# Nanobody replacements against a Streptomyces MarR family protein

Target, a MarR family protein from Streptomyces: MSTEQVGTLIHDTELLASCRVVGVHMLLCPQPQTAVQLSKDLGMDRLTVTNALKTLEPRGLVSKDQNGLWIGKPSEPAE

Starting nanobody, numbered sequentially rather than by an antibody scheme: EVQLVESGGGLVQAGGSLRLSCVASGITVRGRQMAWYRQPPGNERDWVATILGDLIAYADSVKGRFTVSRDNAKNTLYLQMNSLEPEDTATYYCWDIYRDIWGQGTLVTVSS

In silico complex, binder last:
């Protein structure tokens, strides 16, 4: 995990603060999670978490595994 | 072309150990987020472990028994499985999230 990607996300003022918090959490926590678990862990309303995940997904910052659990997607390393 | 090839599966008695390998080609494993999943017979694929740089996370059911490592020179991800239990019986897969690529799987059977 690159600290540069975390810094870029935290300072992305085009994203709501809640989106940035969810995004940073997902980049730092490698285990797959449900929106319910994220809501509990972050103390954040479940709809707010779900909306954040849906905002982050098309930006390539989170993805779903085969079982539909959310995972963070750090920048692909340079080849 | 990106390929992941798992190996090292087999039949082992409960309490035994196995080391699985996932050899990558077309990508480098260095610094890359990669994961191990397993599919028990008749069940869905379940998460086992993820390596992300220096961070490694494990499913609760394997914590303390399984260890993930990588060998950048051999472009290989490993899963060391100790203290195996019959419940560990599954086909084990490695996964590259960036390309959404899975290996073919390697079968681990743990007999009592």
């Amino acid at each position: 995990m690159s600290t540069e990607q975390v810094g870029t996300l935290i300072h992305d003022t085009e994203l709501l603060a809640s989106c940035r918090v969810v995004g940073v959490h997902m980049l730092l926590c490698p285990q797959p999670q449900t929106a319910v678990q994220l809501s509990k862990d972050l103390g954040m309303d479940r709809l707010t978490v779900t909306n954040a995940l849906k905002t982050l997904e098309p930006r390539g910052l989170v993805s779903k595994d085969q079982n539909g659990l959310w995972i963070g997607k750090p920048s692909e390393p340079a080849e | 072309e990106v390929q992941l090839v798992e190996s090292g599966g087999g039949l082992v008695q409960a309490g035994g150990s196995l080391r699985l390998s996932c050899v990558a080609s077309g990508i480098t494993v260095r610094g890359r987020q990669m994961a191990w999943y397993r599919q028990p017979p008749g069940n869905e694929r379940d998460w086992v472990a993820t390596i992300l740089g220096d961070l490694i996370a494990y499913a609760d059911s394997v914590k303390g028994r399984f260890t993930v490592s990588r060998d950048n020179a051999k472009n290989t991800l490993y899963l060391q499985m100790n203290s195996l239990e019959p419940e560990d019986t599954a086909t084990y897969y490695c996964w590259d999230i960036y390309r959404d690529i899975w290996g073919q799987g390697t079968l681990v059977t743990v007999s009592s």

Every structure and outcome here is a computed prediction, unconfirmed by experiment.

## Round 1: G to T at position 26, G to E at position 31, R to P at position 99

Problem: Is predicted binding diminished in this variant?

Solution: Yes, greatly. The CDR1 glycines only grazed the target, while R99 in CDR3 formed a salt bridge with target E76. Losing that charge may matter, but the variant cannot be placed reliably.

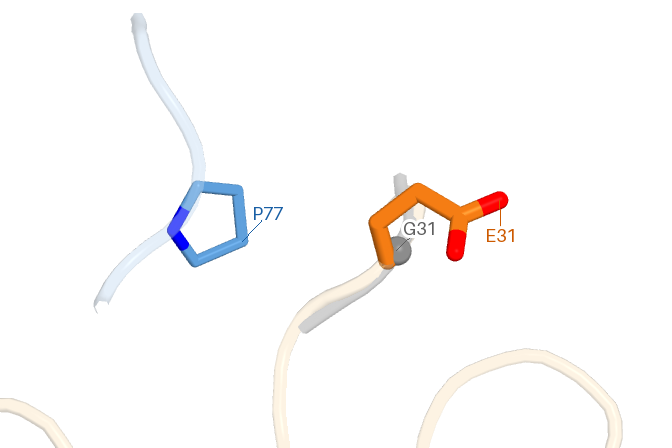
G to E at position 31 near P77, overlaid on the earlier pose, with the old side chain gray, the new orange and target residues blue. The close-ups each come from a single predicted structure, whose polar contacts are dashed; the text follows the consensus of the predictions, so the two can differ.

## Round 2: L to N at position 52, Y to R at position 98

Problem: How would these replacements change the interaction?

Solution: They are predicted to strengthen it. In CDR2, N52 keeps leucine's contact with target P74 but loses P30. In CDR3, R98 touches fewer residues than tyrosine but retains the hydrogen bond to target P74's backbone and lies against E76, whose negative charge may suit it. Both enter the current lead.

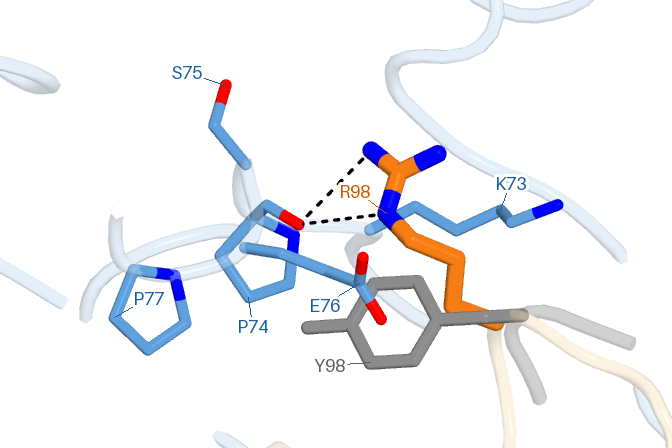
Y to R at position 98, beside target K73 through P77.

## Round 3: G to Y at position 53, R to Q at position 99

Problem: How does this pair look for binding?

Solution: Poor; predicted binding deteriorates. Y53 in CDR2 gains contacts with target P74, P77 and the S75 backbone, but neutral Q99 loses the E76 salt bridge, which may outweigh them.

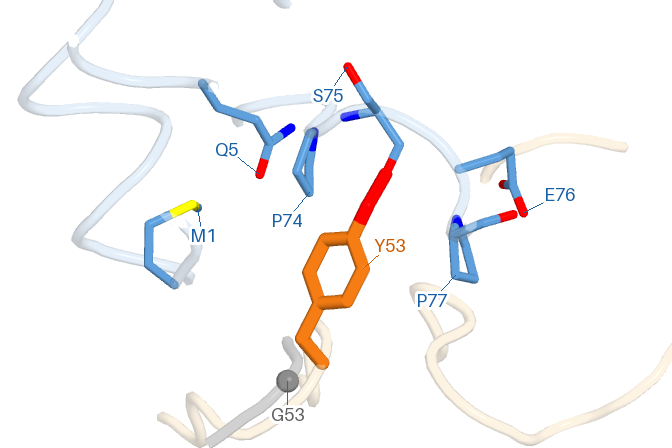
G to Y at position 53, with target P74, S75 and P77.

## Round 4: N to Y at position 52, A to T at position 57, R to T at position 98

Problem: Is this trio harmful or helpful?

Solution: Very harmful, the prediction suggests. The original residues touched target P30, Q31, P74 and E76. No dependable pose emerges to show which replacement is responsible.

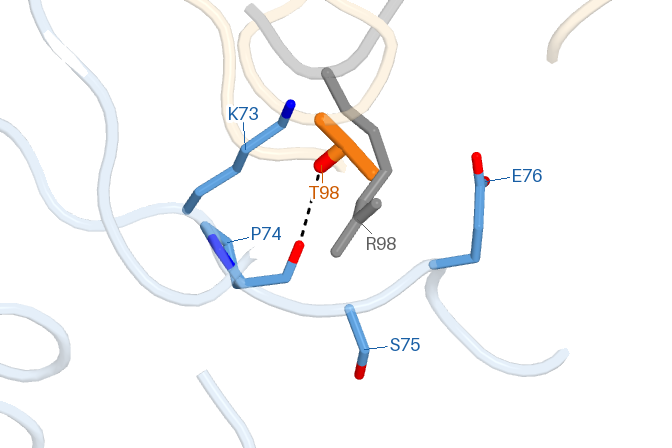
R to T at position 98, near target K73 through E76.

## Round 5: R to N at position 30, I to T at position 56, A to W at position 57

Problem: Is predicted binding diminished in this variant?

Solution: No; it is enhanced. Binder positions 30 and 56 are marginal contacts at most. In CDR2, W57 meets target P30 and Q31 as alanine did, and its broad ring plausibly covers them better, though its effect is not isolated. Binder T28 also reaches target E79. All three join the current lead.

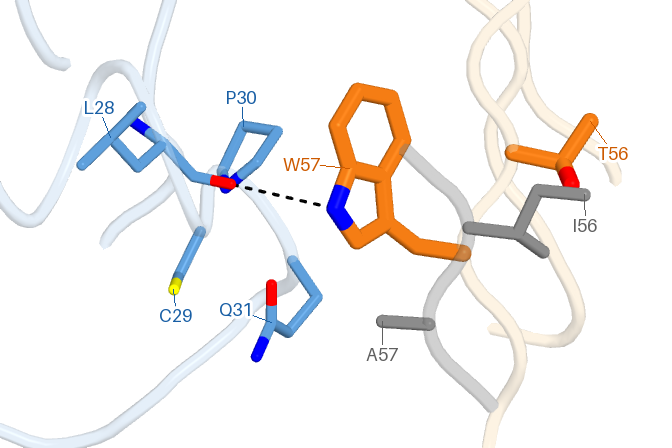
A to W at position 57 and I to T at position 56, beside target L28 through Q31.

## Round 6: G to N at position 31, I to F at position 97

Problem: How would this pair change the interaction?

Solution: It would be expected to weaken it sharply. G31 skimmed target E76 and P77, and I97 in CDR3 skimmed I71. Larger residues may not fit, but the pose is too uncertain to tell.

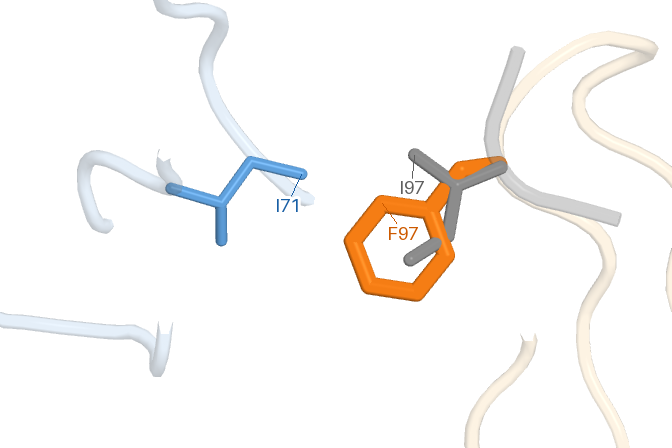
I to F at position 97, near target I71.

## Round 7: G to D at position 31, W to R at position 95

Problem: How do these replacements look for binding?

Solution: Very poor in the prediction, with no reliable pose. W95 in CDR3 rested against target D65 and I71. Arginine may substitute badly beside that greasy isoleucine, though binder D31 could also contribute.

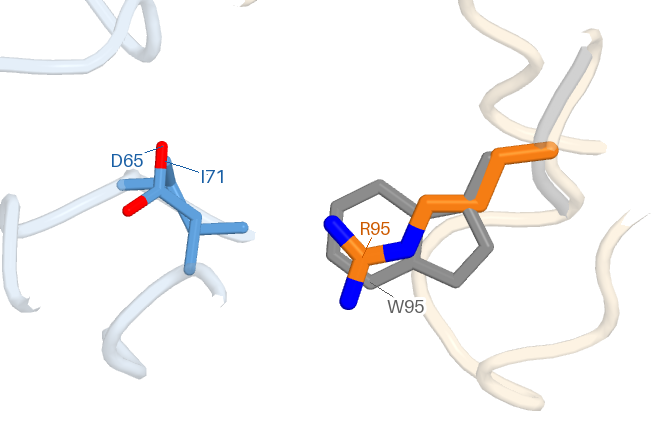
W to R at position 95, overlaid on the earlier pose by target D65 and I71.

## Round 8: G to T at position 53, W to F at position 57

Problem: Is this pair harmful or helpful?

Solution: Markedly harmful, as modelled. T53 only brushes target M1. F57 keeps target P30 but loses Q31, suggesting that the smaller ring covers this loop less well.

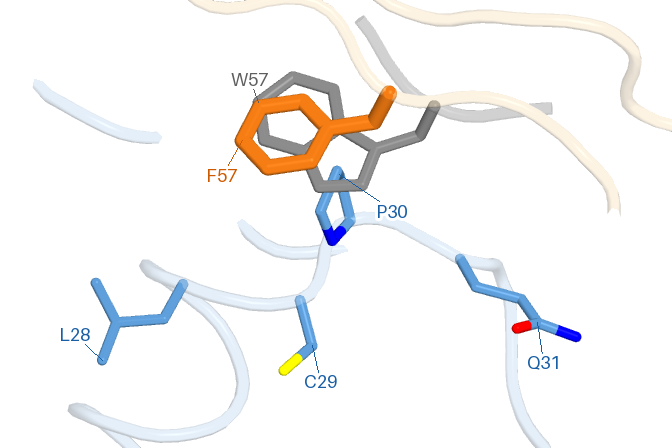
W to F at position 57, beside target L28 through Q31.

## Round 9: R to E at position 99

Problem: Is predicted binding diminished in the E99 variant?

Solution: Yes, severely. The salt bridge to target E76 disappears, and E99 finds no lasting partner. This lone replacement supports a need for positive charge here.

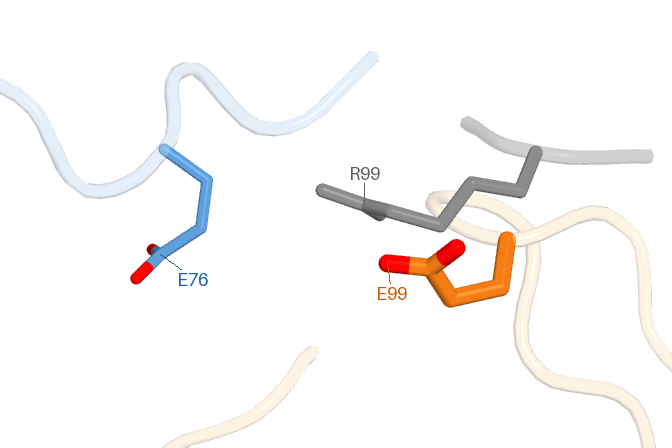
R to E at position 99, near target E76.

## Round 10: G to D at position 31, Q to T at position 33

Problem: How would these CDR1 replacements change the interaction?

Solution: They would weaken it greatly, the model predicts. T33 trades glutamine's hydrogen bonds to target G72 and E76 for contact with P30 and P74, while binder R98 loses its bond to P74. D31 stays peripheral, though acidic target E76 may disfavor it.

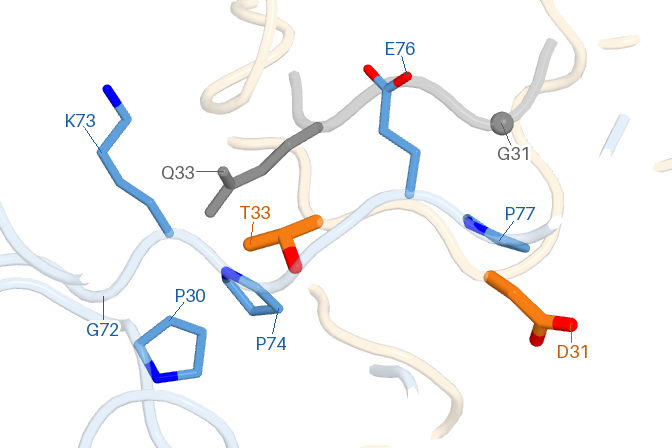
Q to T at position 33 and G to D at position 31, with target P30, G72, P74, E76 and P77.

## Round 11: W to A at position 57, R to N at position 98

Problem: How does this pair look for binding?

Solution: Very poor; computed binding falls steeply. A57 still touches target P30 and Q31, presumably over less surface. N98 keeps the backbone hydrogen bond to target P74 but loses K73, which arginine engaged despite their like charges.

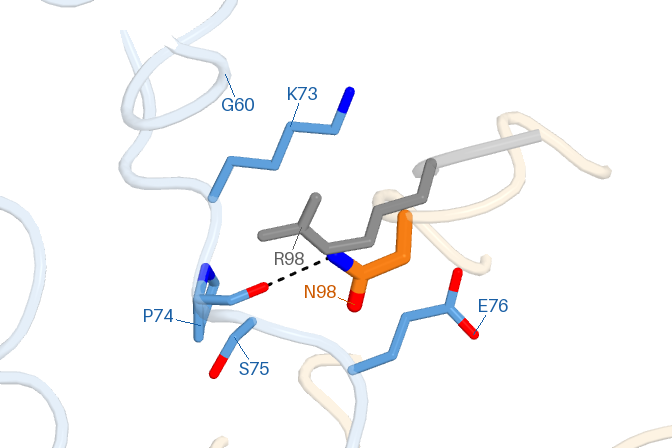
R to N at position 98, beside target K73 through E76.

## Round 12: W to V at position 95

Problem: Is V95 harmful or helpful?

Solution: Harmful, apparently, for predicted binding. Valine loses tryptophan's contacts with target D65 and I71, and framework Y37 no longer rests against D65. A small hydrophobic side chain seems unable to reach.

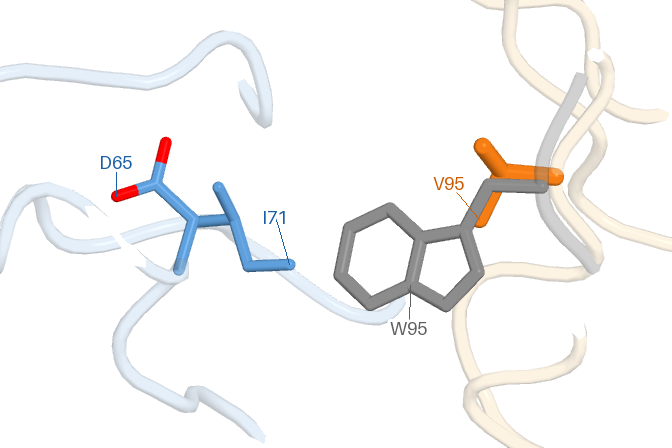
W to V at position 95, with target D65 and I71.

## Round 13: Q to G at position 33, N to I at position 52, R to Y at position 98

Problem: Is predicted binding diminished in this variant?

Solution: Yes, drastically. All three original residues formed hydrogen bonds along target G72 through E76. Without a trustworthy pose, their effects cannot be separated.

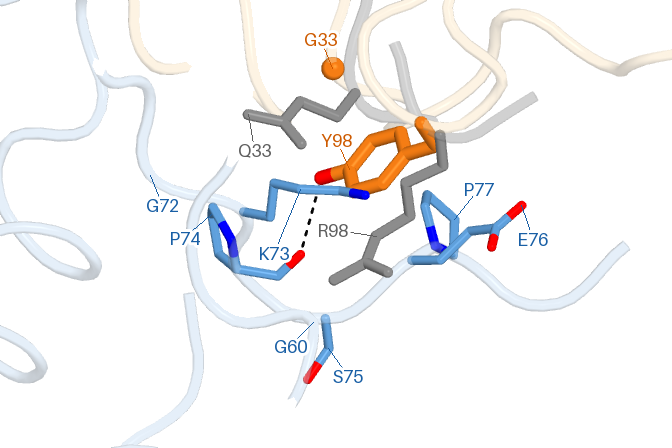
R to Y at position 98 and Q to G at position 33, by target G72 through P77.

## Round 14: Q to G at position 33

Problem: How would G33 alone change the interaction?

Solution: It is predicted to strengthen it. The hydrogen bonds to target G72 and E76 go, and glycine merely grazes P74, but the nanobody shifts. Binder N52 now bonds to target L27's backbone, T50 meets Q31 and R32 meets P77. Removing the side chain may permit a better fit. This becomes the current lead.

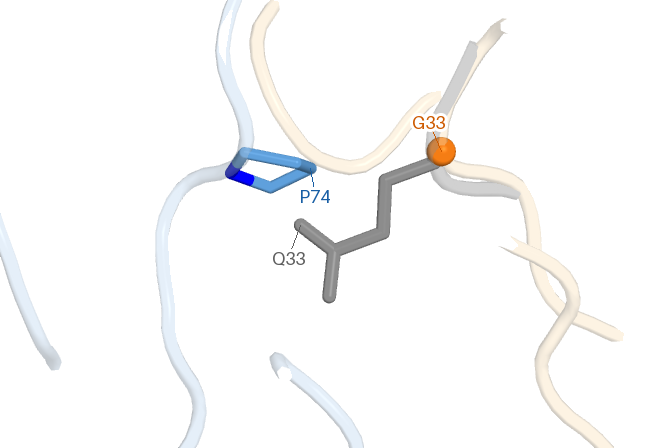
Q to G at position 33 near target P74, with the old binder overlaid on the new pose.

## Round 15: N to Y at position 52, W to G at position 57

Problem: How does this CDR2 pair look for binding?

Solution: Very poor, as modelled. Y52 gains other contacts but gives up asparagine's hydrogen bonds to the target L27 and L28 backbone. G57 abandons most of tryptophan's hold on target C29 through Q31. Either loss could matter.

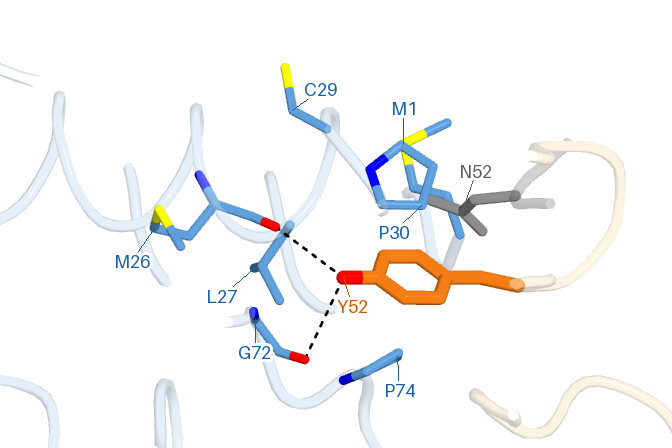
N to Y at position 52, among target L27, P30, G72 and P74.

## Round 16: L to M at position 55

Problem: Is M55 harmful or helpful?

Solution: Neither, apparently; predicted binding is about the same. This CDR2 leucine scarcely reached target L28, and methionine makes no steady contact. Binder W57 loses its hydrogen bond to target Q31 at little evident cost. The current lead keeps leucine.

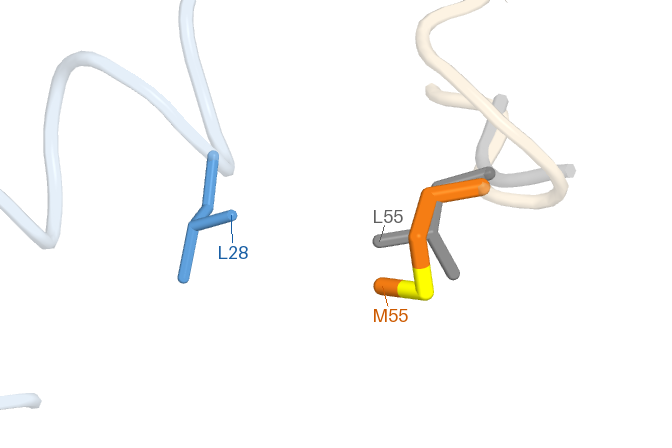
L to M at position 55, near target L28.

## Round 17: I to P at position 97

Problem: Is predicted binding diminished in the P97 variant?

Solution: Yes, greatly, and the pose becomes uncertain. I97 lay against target P74 and bonded to K73 through its own backbone. Proline lacks a backbone NH and restricts the loop, either of which could disrupt this arrangement.

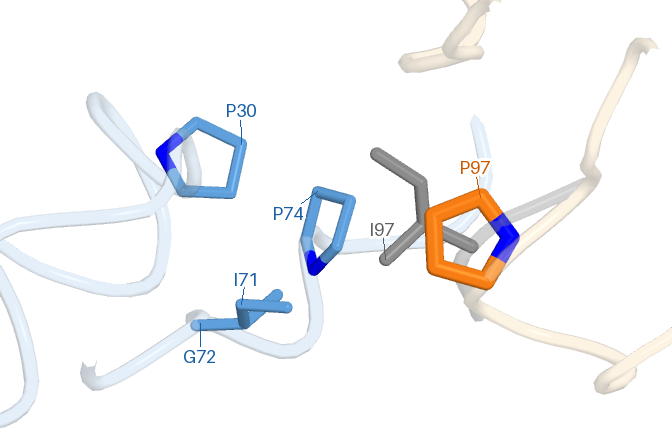
I to P at position 97, overlaid on the earlier pose near target I71, G72 and P74.

## Round 18: G to M at position 33, I to T at position 97

Problem: How would this pair change the interaction?

Solution: It would be expected to weaken it severely. Methionine may crowd target P74, and threonine offers that ring less nonpolar surface, but no reliable pose supports either explanation.

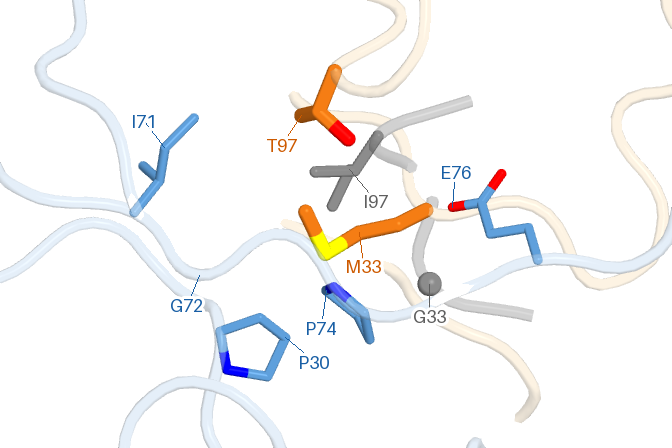
I to T at position 97 and G to M at position 33, around target P30, I71 and P74.

## Round 19: N to S at position 52

Problem: How does S52 look for binding?

Solution: Very poor; predicted binding drops sharply. Serine bonds to target M1's backbone instead of L27 and L28, and binder W57 loses target C29 and its hydrogen bond to Q31. Serine is probably too short to replace asparagine here.

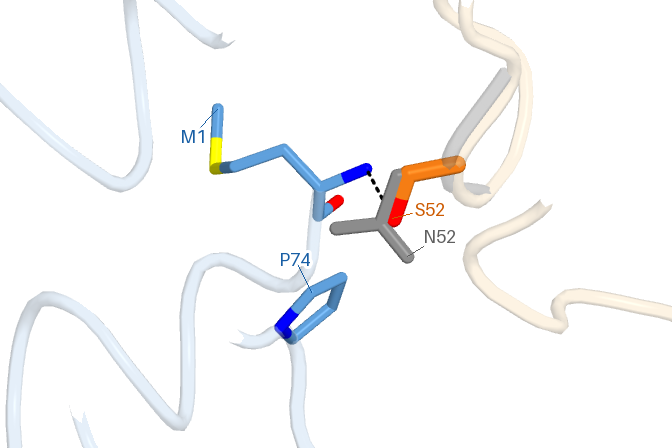
N to S at position 52 with target M1 and P74, the old binder overlaid on the new pose.

## What the target favors

The best design comes from round 14. It carries N30, G33, N52, T56, W57 and R98, and is predicted to bind far better than the start, with a confidently modelled interface.

Final nanobody: EVQLVESGGGLVQAGGSLRLSCVASGITVNGRGMAWYRQPPGNERDWVATINGDLTWYADSVKGRFTVSRDNAKNTLYLQMNSLEPEDTATYYCWDIRRDIWGQGTLVTVSS

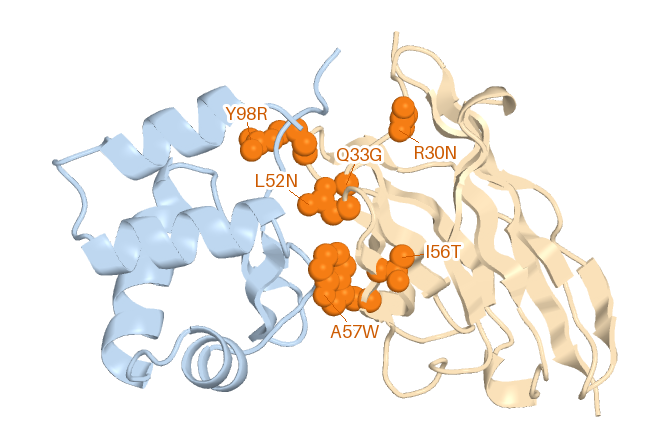
The final complex, with target pale blue, binder pale orange and changed side chains as orange spheres.

The predictions favor a grip on two target stretches. Along target L27 through P32, they favor asparagine at binder position 52 for backbone hydrogen bonds and a broad tryptophan at 57, supported by binder W47 and T50.

Along target I71 through P77, they favor bulky W95 against I71, nonpolar I97 against P74, and R98 bonding to the backbone. Binder R32 and R99 supply positive charge for target E76, while glycine at 33 appears to leave room for the fit.

The predictions argue against reversing the charge at binder position 99, shrinking 52 or 95, and placing proline at 97. Smaller residues at 57 and replacements of G31 also fare badly, though only ever tested alongside other changes.